Designing a minibinder against a redoxin domain-containing protein from Metamycoplasma

Target sequence: MCNCQNNKLITNLIDSEIINFETKAYQKNKGVFDFNINNIKNSEGKWTILFFYPANFTSLCNSEVLDLNAILSDIEKDNIQAFVASCDSVHSHFAFANSSEQNKQINLTFIDDKNSKIARSLGIYNFDNGLSYRGTFIISPEGIIKAYEIHDFKIGRDVKEDFRKAKAARYVANNNNSACSIKEVGRQ

Starting binder sequence: VSIARDIKRDLNRLVDDYFENLLEEDDDDDDDDRRRDDDDDDEELFEEIQALQKEFAELFDSQ

Predicted starting complex, target first:
Amino acid sequence: MCNCQNNKLITNLIDSEIINFETKAYQKNKGVFDFNINNIKNSEGKWTILFFYPANFTSLCNSEVLDLNAILSDIEKDNIQAFVASCDSVHSHFAFANSSEQNKQINLTFIDDKNSKIARSLGIYNFDNGLSYRGTFIISPEGIIKAYEIHDFKIGRDVKEDFRKAKAARYVANNNNSACSIKEVGRQ
Amino acid sequence: VSIARDIKRDLNRLVDDYFENLLEEDDDDDDDDRRRDDDDDDEELFEEIQALQKEFAELFDSQ
């Protein structure tokens, strides 16, 4: 019998790479489809907001998902992508997304993390109840985590702040990439 | 390890098994009777999934 008495991890996710994974996702216009690390890593310069919520069919999670969906068009126009995830089957995502007329308007991609592999790798899996905490991760096009927040189950998030974080991280990365040439560009 | 985590895993498996049973049926578009199919009520499934998830979430203090 494995005894994991030393589950203490001193971790900082900043500059870590999101793990390799293969799963399913649901999106209203695509249905159920294969989803993996290459949907996050890209050569198009798209930054990613990965938005974990505890469980389908709960009022705070539904409210947060709808809030994020309400700004999704603005996010995508700014060349950023947003994905939502929970430790729920993709079939539960389909049912949740079709559970009300309001939810049927959601255009977000729902990632299946029913085996908790992604949530555990991000340090947000609660082993007592099998749900993730409310974690938001800002991920570069190279798959590197540059900012994140983790909220307790009852503490909702401000999705406009998540969008602000993504824009800020991109700005810093783009200027860091030109740090040697900043003076040449006339950054005043 | 808690009983709640085991319940969550079993709920996900139950949902997957139900949908996989639907997919095992041949996709038979030759007749139009599928609208009156009594064996398989997607509306009833959605309602059952909602109820189970809501009950589970209420146990864990949804906000």

All structures and binding effects described here are computed, and none has been measured.

Step 1. The starting binder is the first reference, the best design so far. Its K8 forms a salt bridge with target D88 and lies against L131, while its F19 rests on target H91 and F94. What follows from mutating K to H at position 8 and F to Y at position 19, both in helix 1? Result: The pair far outperforms the start in silico and becomes the reference. H8 keeps L131 and hydrogen-bonds to D88 and the C87 backbone, and Y19 adds target A95. A compact polar ring may suit the D88 site better than a flexible lysine, but neither mutation is tested alone.

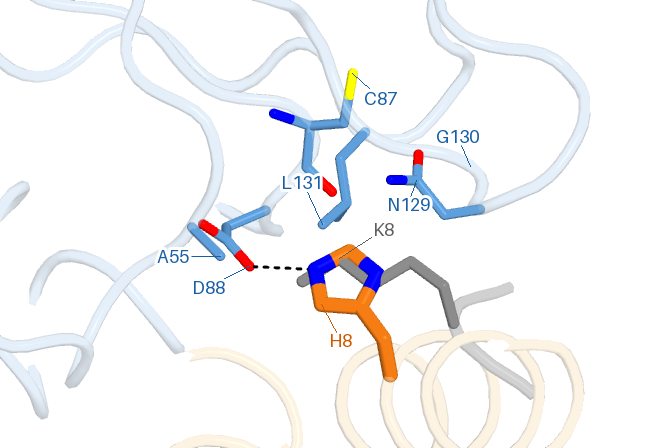
K to H at position 8 beside target C87, D88 and L131, with the old side chain gray, the new one orange and target residues blue. In every panel, a dashed line is a polar contact in that particular model; the description keeps to bonds found in a majority of the models.

Step 2. In helix 1, binder N12 hydrogen-bonds to the backbone of target C87 and S89, and binder V15 touches target H91 and S92. How do N to Y at position 12 and V to S at position 15 fare? Result: They are predicted to be strongly deleterious, and the binder cannot be placed reliably. Tyrosine may crowd a small polar site, while serine gives up nonpolar surface.

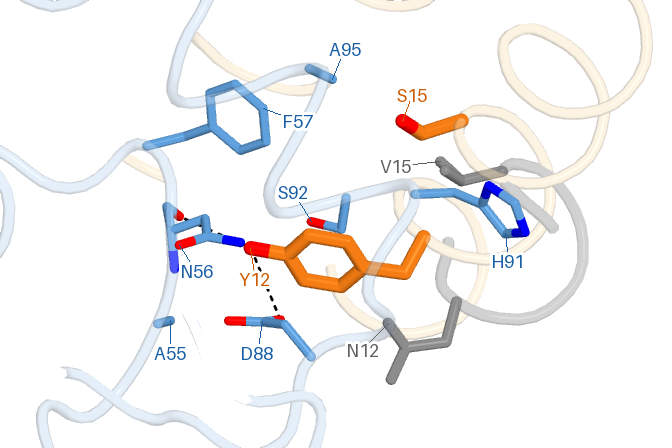
N to Y at position 12 and V to S at position 15, with target F57, D88, H91 and S92.

Step 3. Binder N12 bonds to the target's C87–S89 backbone, and binder F56, in helix 2, covers target A55, T58 and L131. What happens with N to T at position 12 and F to S at position 56? Result: The variant underperforms badly in silico, with no dependable binding geometry. Losing the amide, the aromatic ring or both could be responsible.

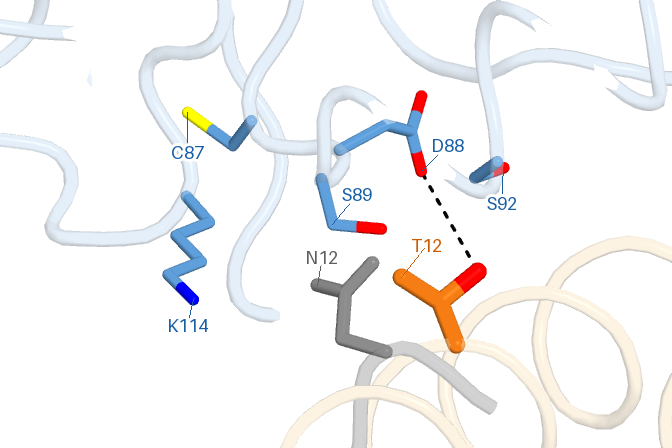
N to T at position 12, with target C87, D88 and S89.

Step 4. Binder H8 and N12 both contact target C87 and D88. What is the effect of H to Y at position 8 with N to Y at position 12? Result: The combination is computed to be highly unfavorable, and its placement is uncertain. Large rings a helical turn apart probably overfill this site, though their separate effects are unknown.

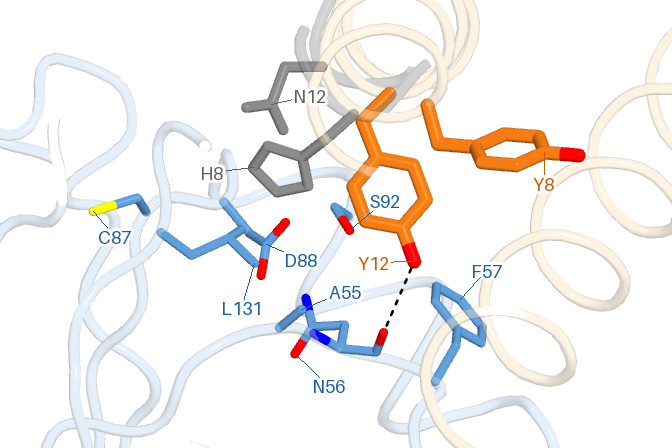
H to Y at position 8 and N to Y at position 12, with target C87, D88 and L131.

Step 5. Binder Q53, in helix 2, lies against target F57. How does Q to I at position 53 compare? Result: It is predicted to stabilize the complex and joins the reference. I53 stays on F57, which binder L11 now also reaches. Binder N12 gains a hydrogen bond to D88, while H8 and N12 lose theirs to the C87 backbone. A nonpolar side chain plausibly suits the exposed phenyl ring better than an amide does.

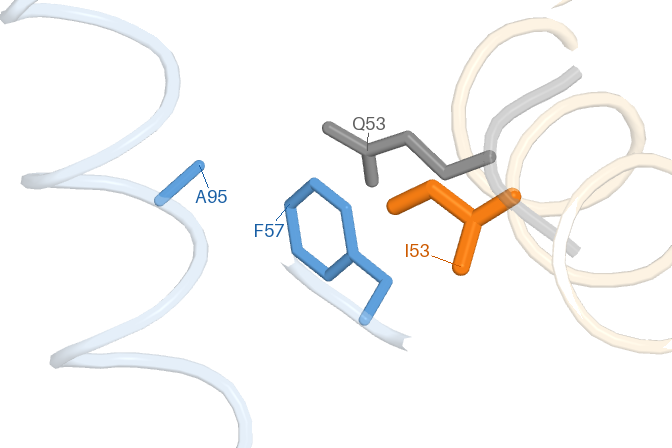
Q to I at position 53, with target F57 and A95.

Step 6. Binder H8 hydrogen-bonds to target D88 and touches L131. Binder D16, in helix 1, bonds to target S89, touches H91 and forms a salt bridge with K114. What comes of H to Q at position 8 and D to S at position 16? Result: A strongly deleterious effect is predicted, and no trustworthy arrangement emerges. Both replacements are polar, so polarity alone seems insufficient without the ring or the negative charge.

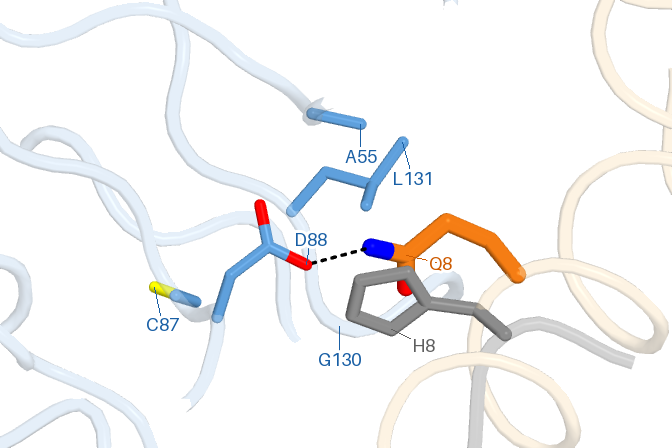
H to Q at position 8, with target C87, D88 and L131.

Step 7. Binder D16 pairs with target K114, and binder F56 sits on target A55 and T58. How do D to T at position 16 and F to V at position 56 perform? Result: They are predicted to destabilize the complex greatly. T16 keeps S89 and H91 but cannot form the salt bridge. V56 only grazes target N56 and T58, and binder F60 loses target P54 and F153. Lost charge pairing and thinner packing may both contribute.

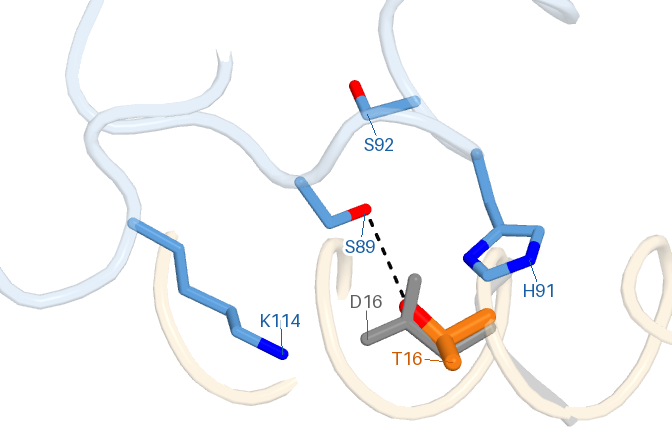
D to T at position 16, with target S89, H91 and K114.

Step 8. Binder F56 contacts target A55 and T58. What does F to K at position 56 do by itself? Result: It falls far behind the reference in silico. K56 forms a salt bridge with target D88 and a hydrogen bond to the target N56 backbone, but binder H8 loses its D88 bond and binder F60 leaves P54 and F153. The new polar contacts apparently cannot replace the ring's packing, and lysine may compete with H8.

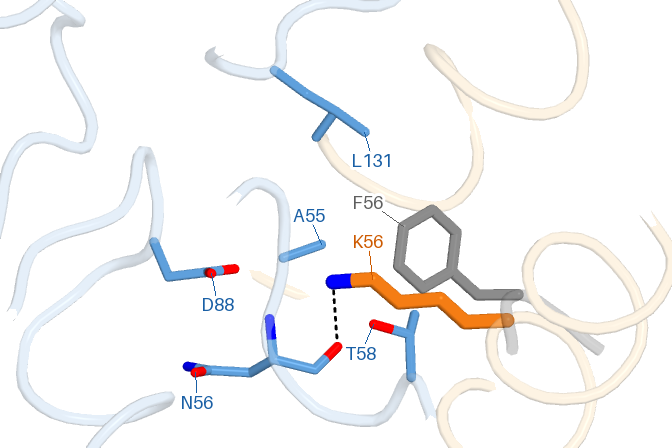
F to K at position 56, with target A55, N56, T58 and D88.

Step 9. Binder R5, in helix 1, hydrogen-bonds to the target F127 backbone and touches N129, while binder I53 meets target F57. What is the outcome of R to Q at position 5 and I to L at position 53? Result: The pair is computed to be very unfavorable. Q5 lies along target D128 to G130 without that hydrogen bond. L53 keeps F57, but binder L11 loses it and binder Y19 loses A95. The missing bond or leucine's different branching could be the cause.

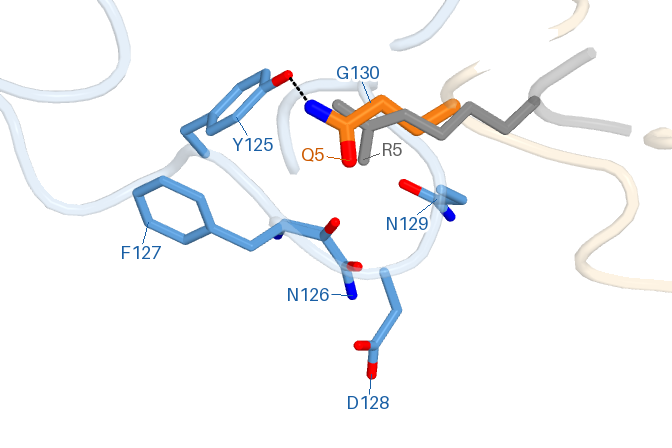
R to Q at position 5, with target F127, D128, N129 and G130.

Step 10. Binder R5 bonds to the target F127 backbone, and binder V15 touches target H91 and S92. How does the design respond to R to H at position 5 and V to I at position 15? Result: The change is predicted to be beneficial, and both mutations enter the reference. H5 touches target N129 and G130 and hydrogen-bonds to the D128 backbone, to which binder S2 now also bonds. I15 keeps its contacts and reaches target F57, so its extra carbon may complete the nonpolar cluster with binder L11 and I53.

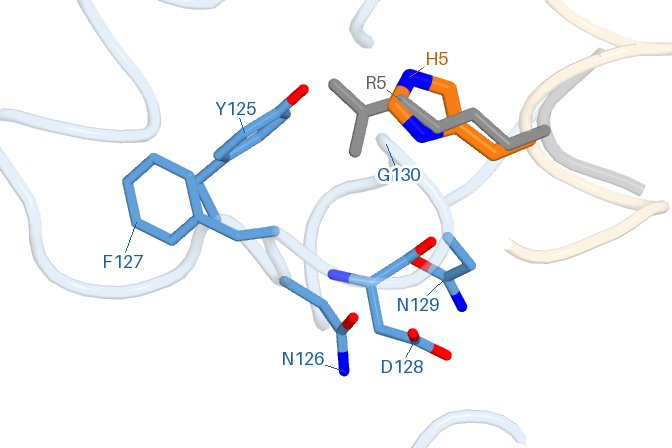
R to H at position 5, with target F127, D128, N129 and G130.

Step 11. Binder E20, in helix 1, touches target H91. What does E to F at position 20 change? Result: It is predicted to be neutral and is not kept. F20 only brushes H91, suggesting that this edge position offers a ring little to cover.

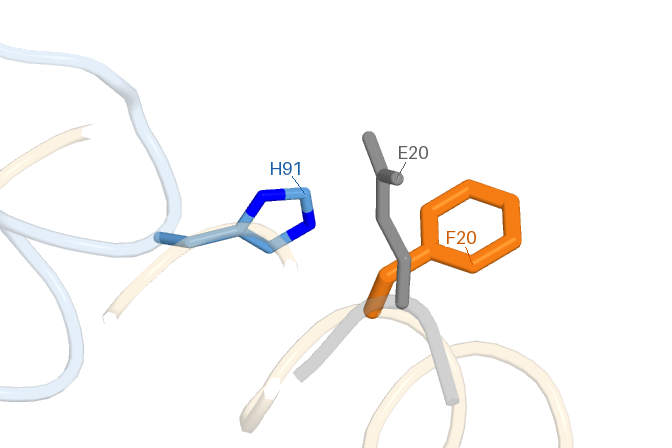
E to F at position 20, with target H91.

Step 12. Binder R35, in helix 2, has no persistent contact with the target. What is the effect of R to S at position 35? Result: The variant performs about as well in silico, and the reference stays. S35 also makes no lasting contact, which likely explains the indifference.

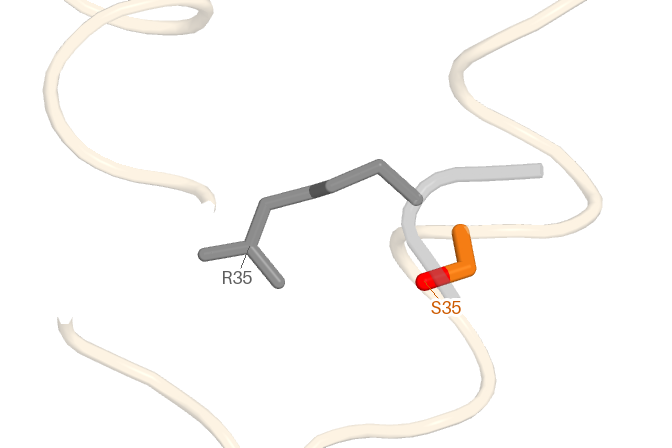
R to S at position 35, with no target residue near enough to draw.

Step 13. Binder N12 hydrogen-bonds to target D88 and the S89 backbone, and binder F56 covers target A55, T58 and L131. How do N to S at position 12 and F to Y at position 56 fare? Result: They underperform the reference in silico. S12 bonds to target K114 instead, binder D16 loses its salt bridge to that lysine, and Y56 keeps A55 and T58 but not L131. The retained ring may explain why the predicted loss is milder than with other replacements at 56.

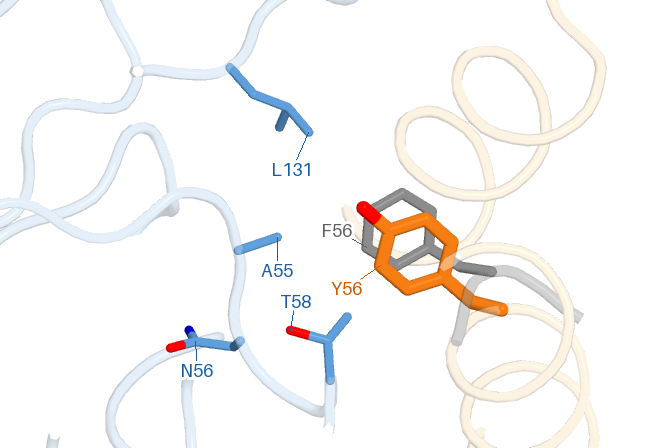
F to Y at position 56, with target A55, T58 and L131.

Step 14. Binder H5 bonds to the target D128 backbone and touches N129 and G130. What happens on reverting H to R at position 5? Result: The effect is computed to be neutral, so H5 stays. R5 hydrogen-bonds to target Y125 and the F127 backbone, while binder S2 loses its bond. Either residue seems able to hold this loop, which points to I15 as the main source of the gain in step 10.

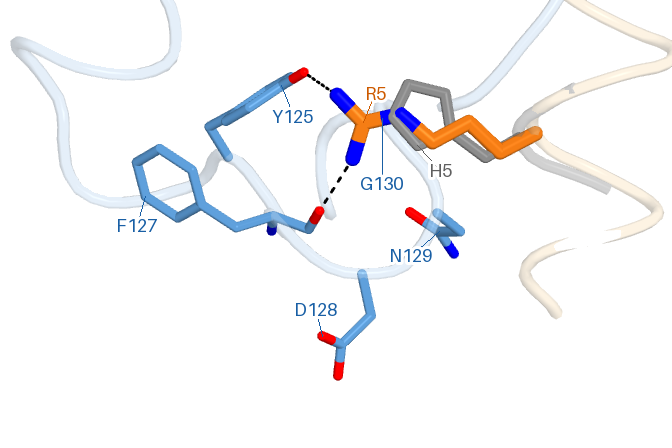
H to R at position 5, with target Y125, F127, D128 and N129.

Step 15. Binder E20 touches target H91, while binder D37, in helix 2, has no regular target partner. What follows from E to F at position 20 with D to R at position 37? Result: The pair is predicted to be neutral and is set aside. Neither new residue holds a target contact, so even the charge reversal probably lies too far away to matter.

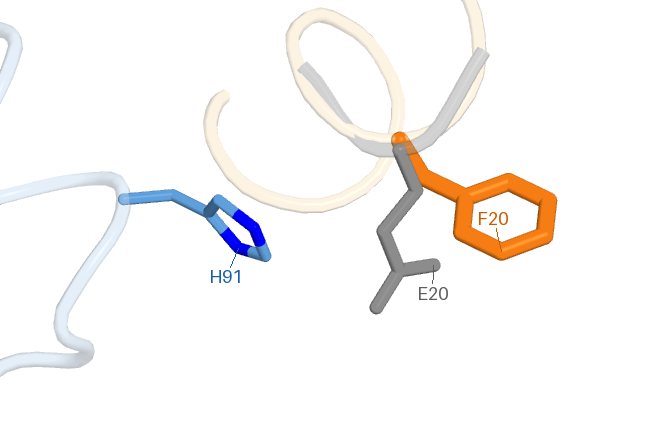
E to F at position 20, with target H91.

Step 16. Binder Q63, the terminal residue, hydrogen-bonds through its backbone to target K154. How does Q to M at position 63 compare? Result: Predicted stability is essentially unchanged, and Q63 remains. M63 makes the same bond, as expected of a contact that does not use the side chain.

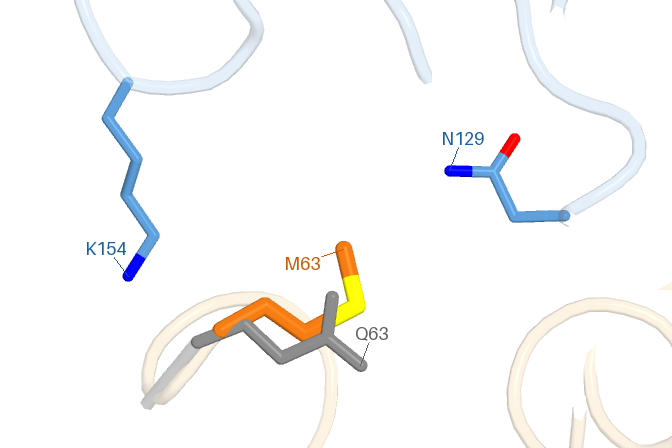
Q to M at position 63, with target N129 and K154.

Step 17. Binder L11, in helix 1, touches target F57, and binder F60, in helix 2, spans target P54, T58, L131 and F153. What do L to F at position 11 and F to I at position 60 do? Result: Marked destabilization of the complex is predicted. I60 retains only T58, and although F11 stays on F57, binder I15 loses that contact. Isoleucine may be too small for its patch, and F11 may crowd its neighbors.

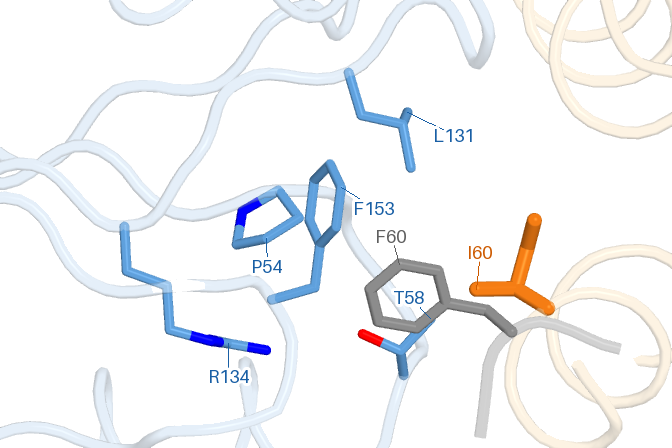
F to I at position 60, with target P54, T58, L131 and F153.

The best design is the reference from step 10, which far outperforms the start in silico and has a confidently modelled interface. It carries R to H at position 5, K to H at position 8, V to I at position 15, F to Y at position 19 and Q to I at position 53.

Final binder sequence: VSIAHDIHRDLNRLIDDYYENLLEEDDDDDDDDRRRDDDDDDEELFEEIQALIKEFAELFDSQ

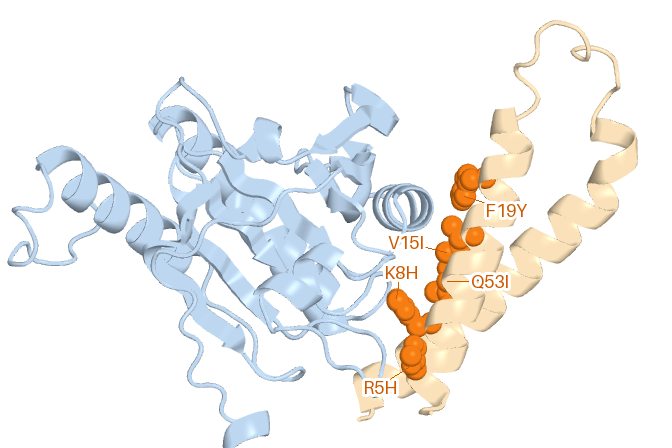
The final complex, with the target pale blue, the binder pale orange and side chains that differ from the start as orange spheres.

For this target, the predictions favor nonpolar packing around a precise polar center. Binder L11, I15 and I53 gather on target F57, binder F56 and F60 spread their rings over the surface around target T58 and L131, and binder Y19 covers target H91, F94 and A95. At the center, they favor binder H8 and N12 for hydrogen bonds to target C87–S89, and an acidic residue at 16 facing target K114. Position 5 accepts histidine or arginine, either of which bonds to the target's 127–130 loop, while positions 20, 35, 37 and 63 tolerate the mutations tried.

The predictions argue most directly against lysine at 56. They also discourage small residues at 56 or 60, tyrosine or glutamine at 8, replacing N12 and removing the charge at 16, although each of these warnings rests on paired mutations.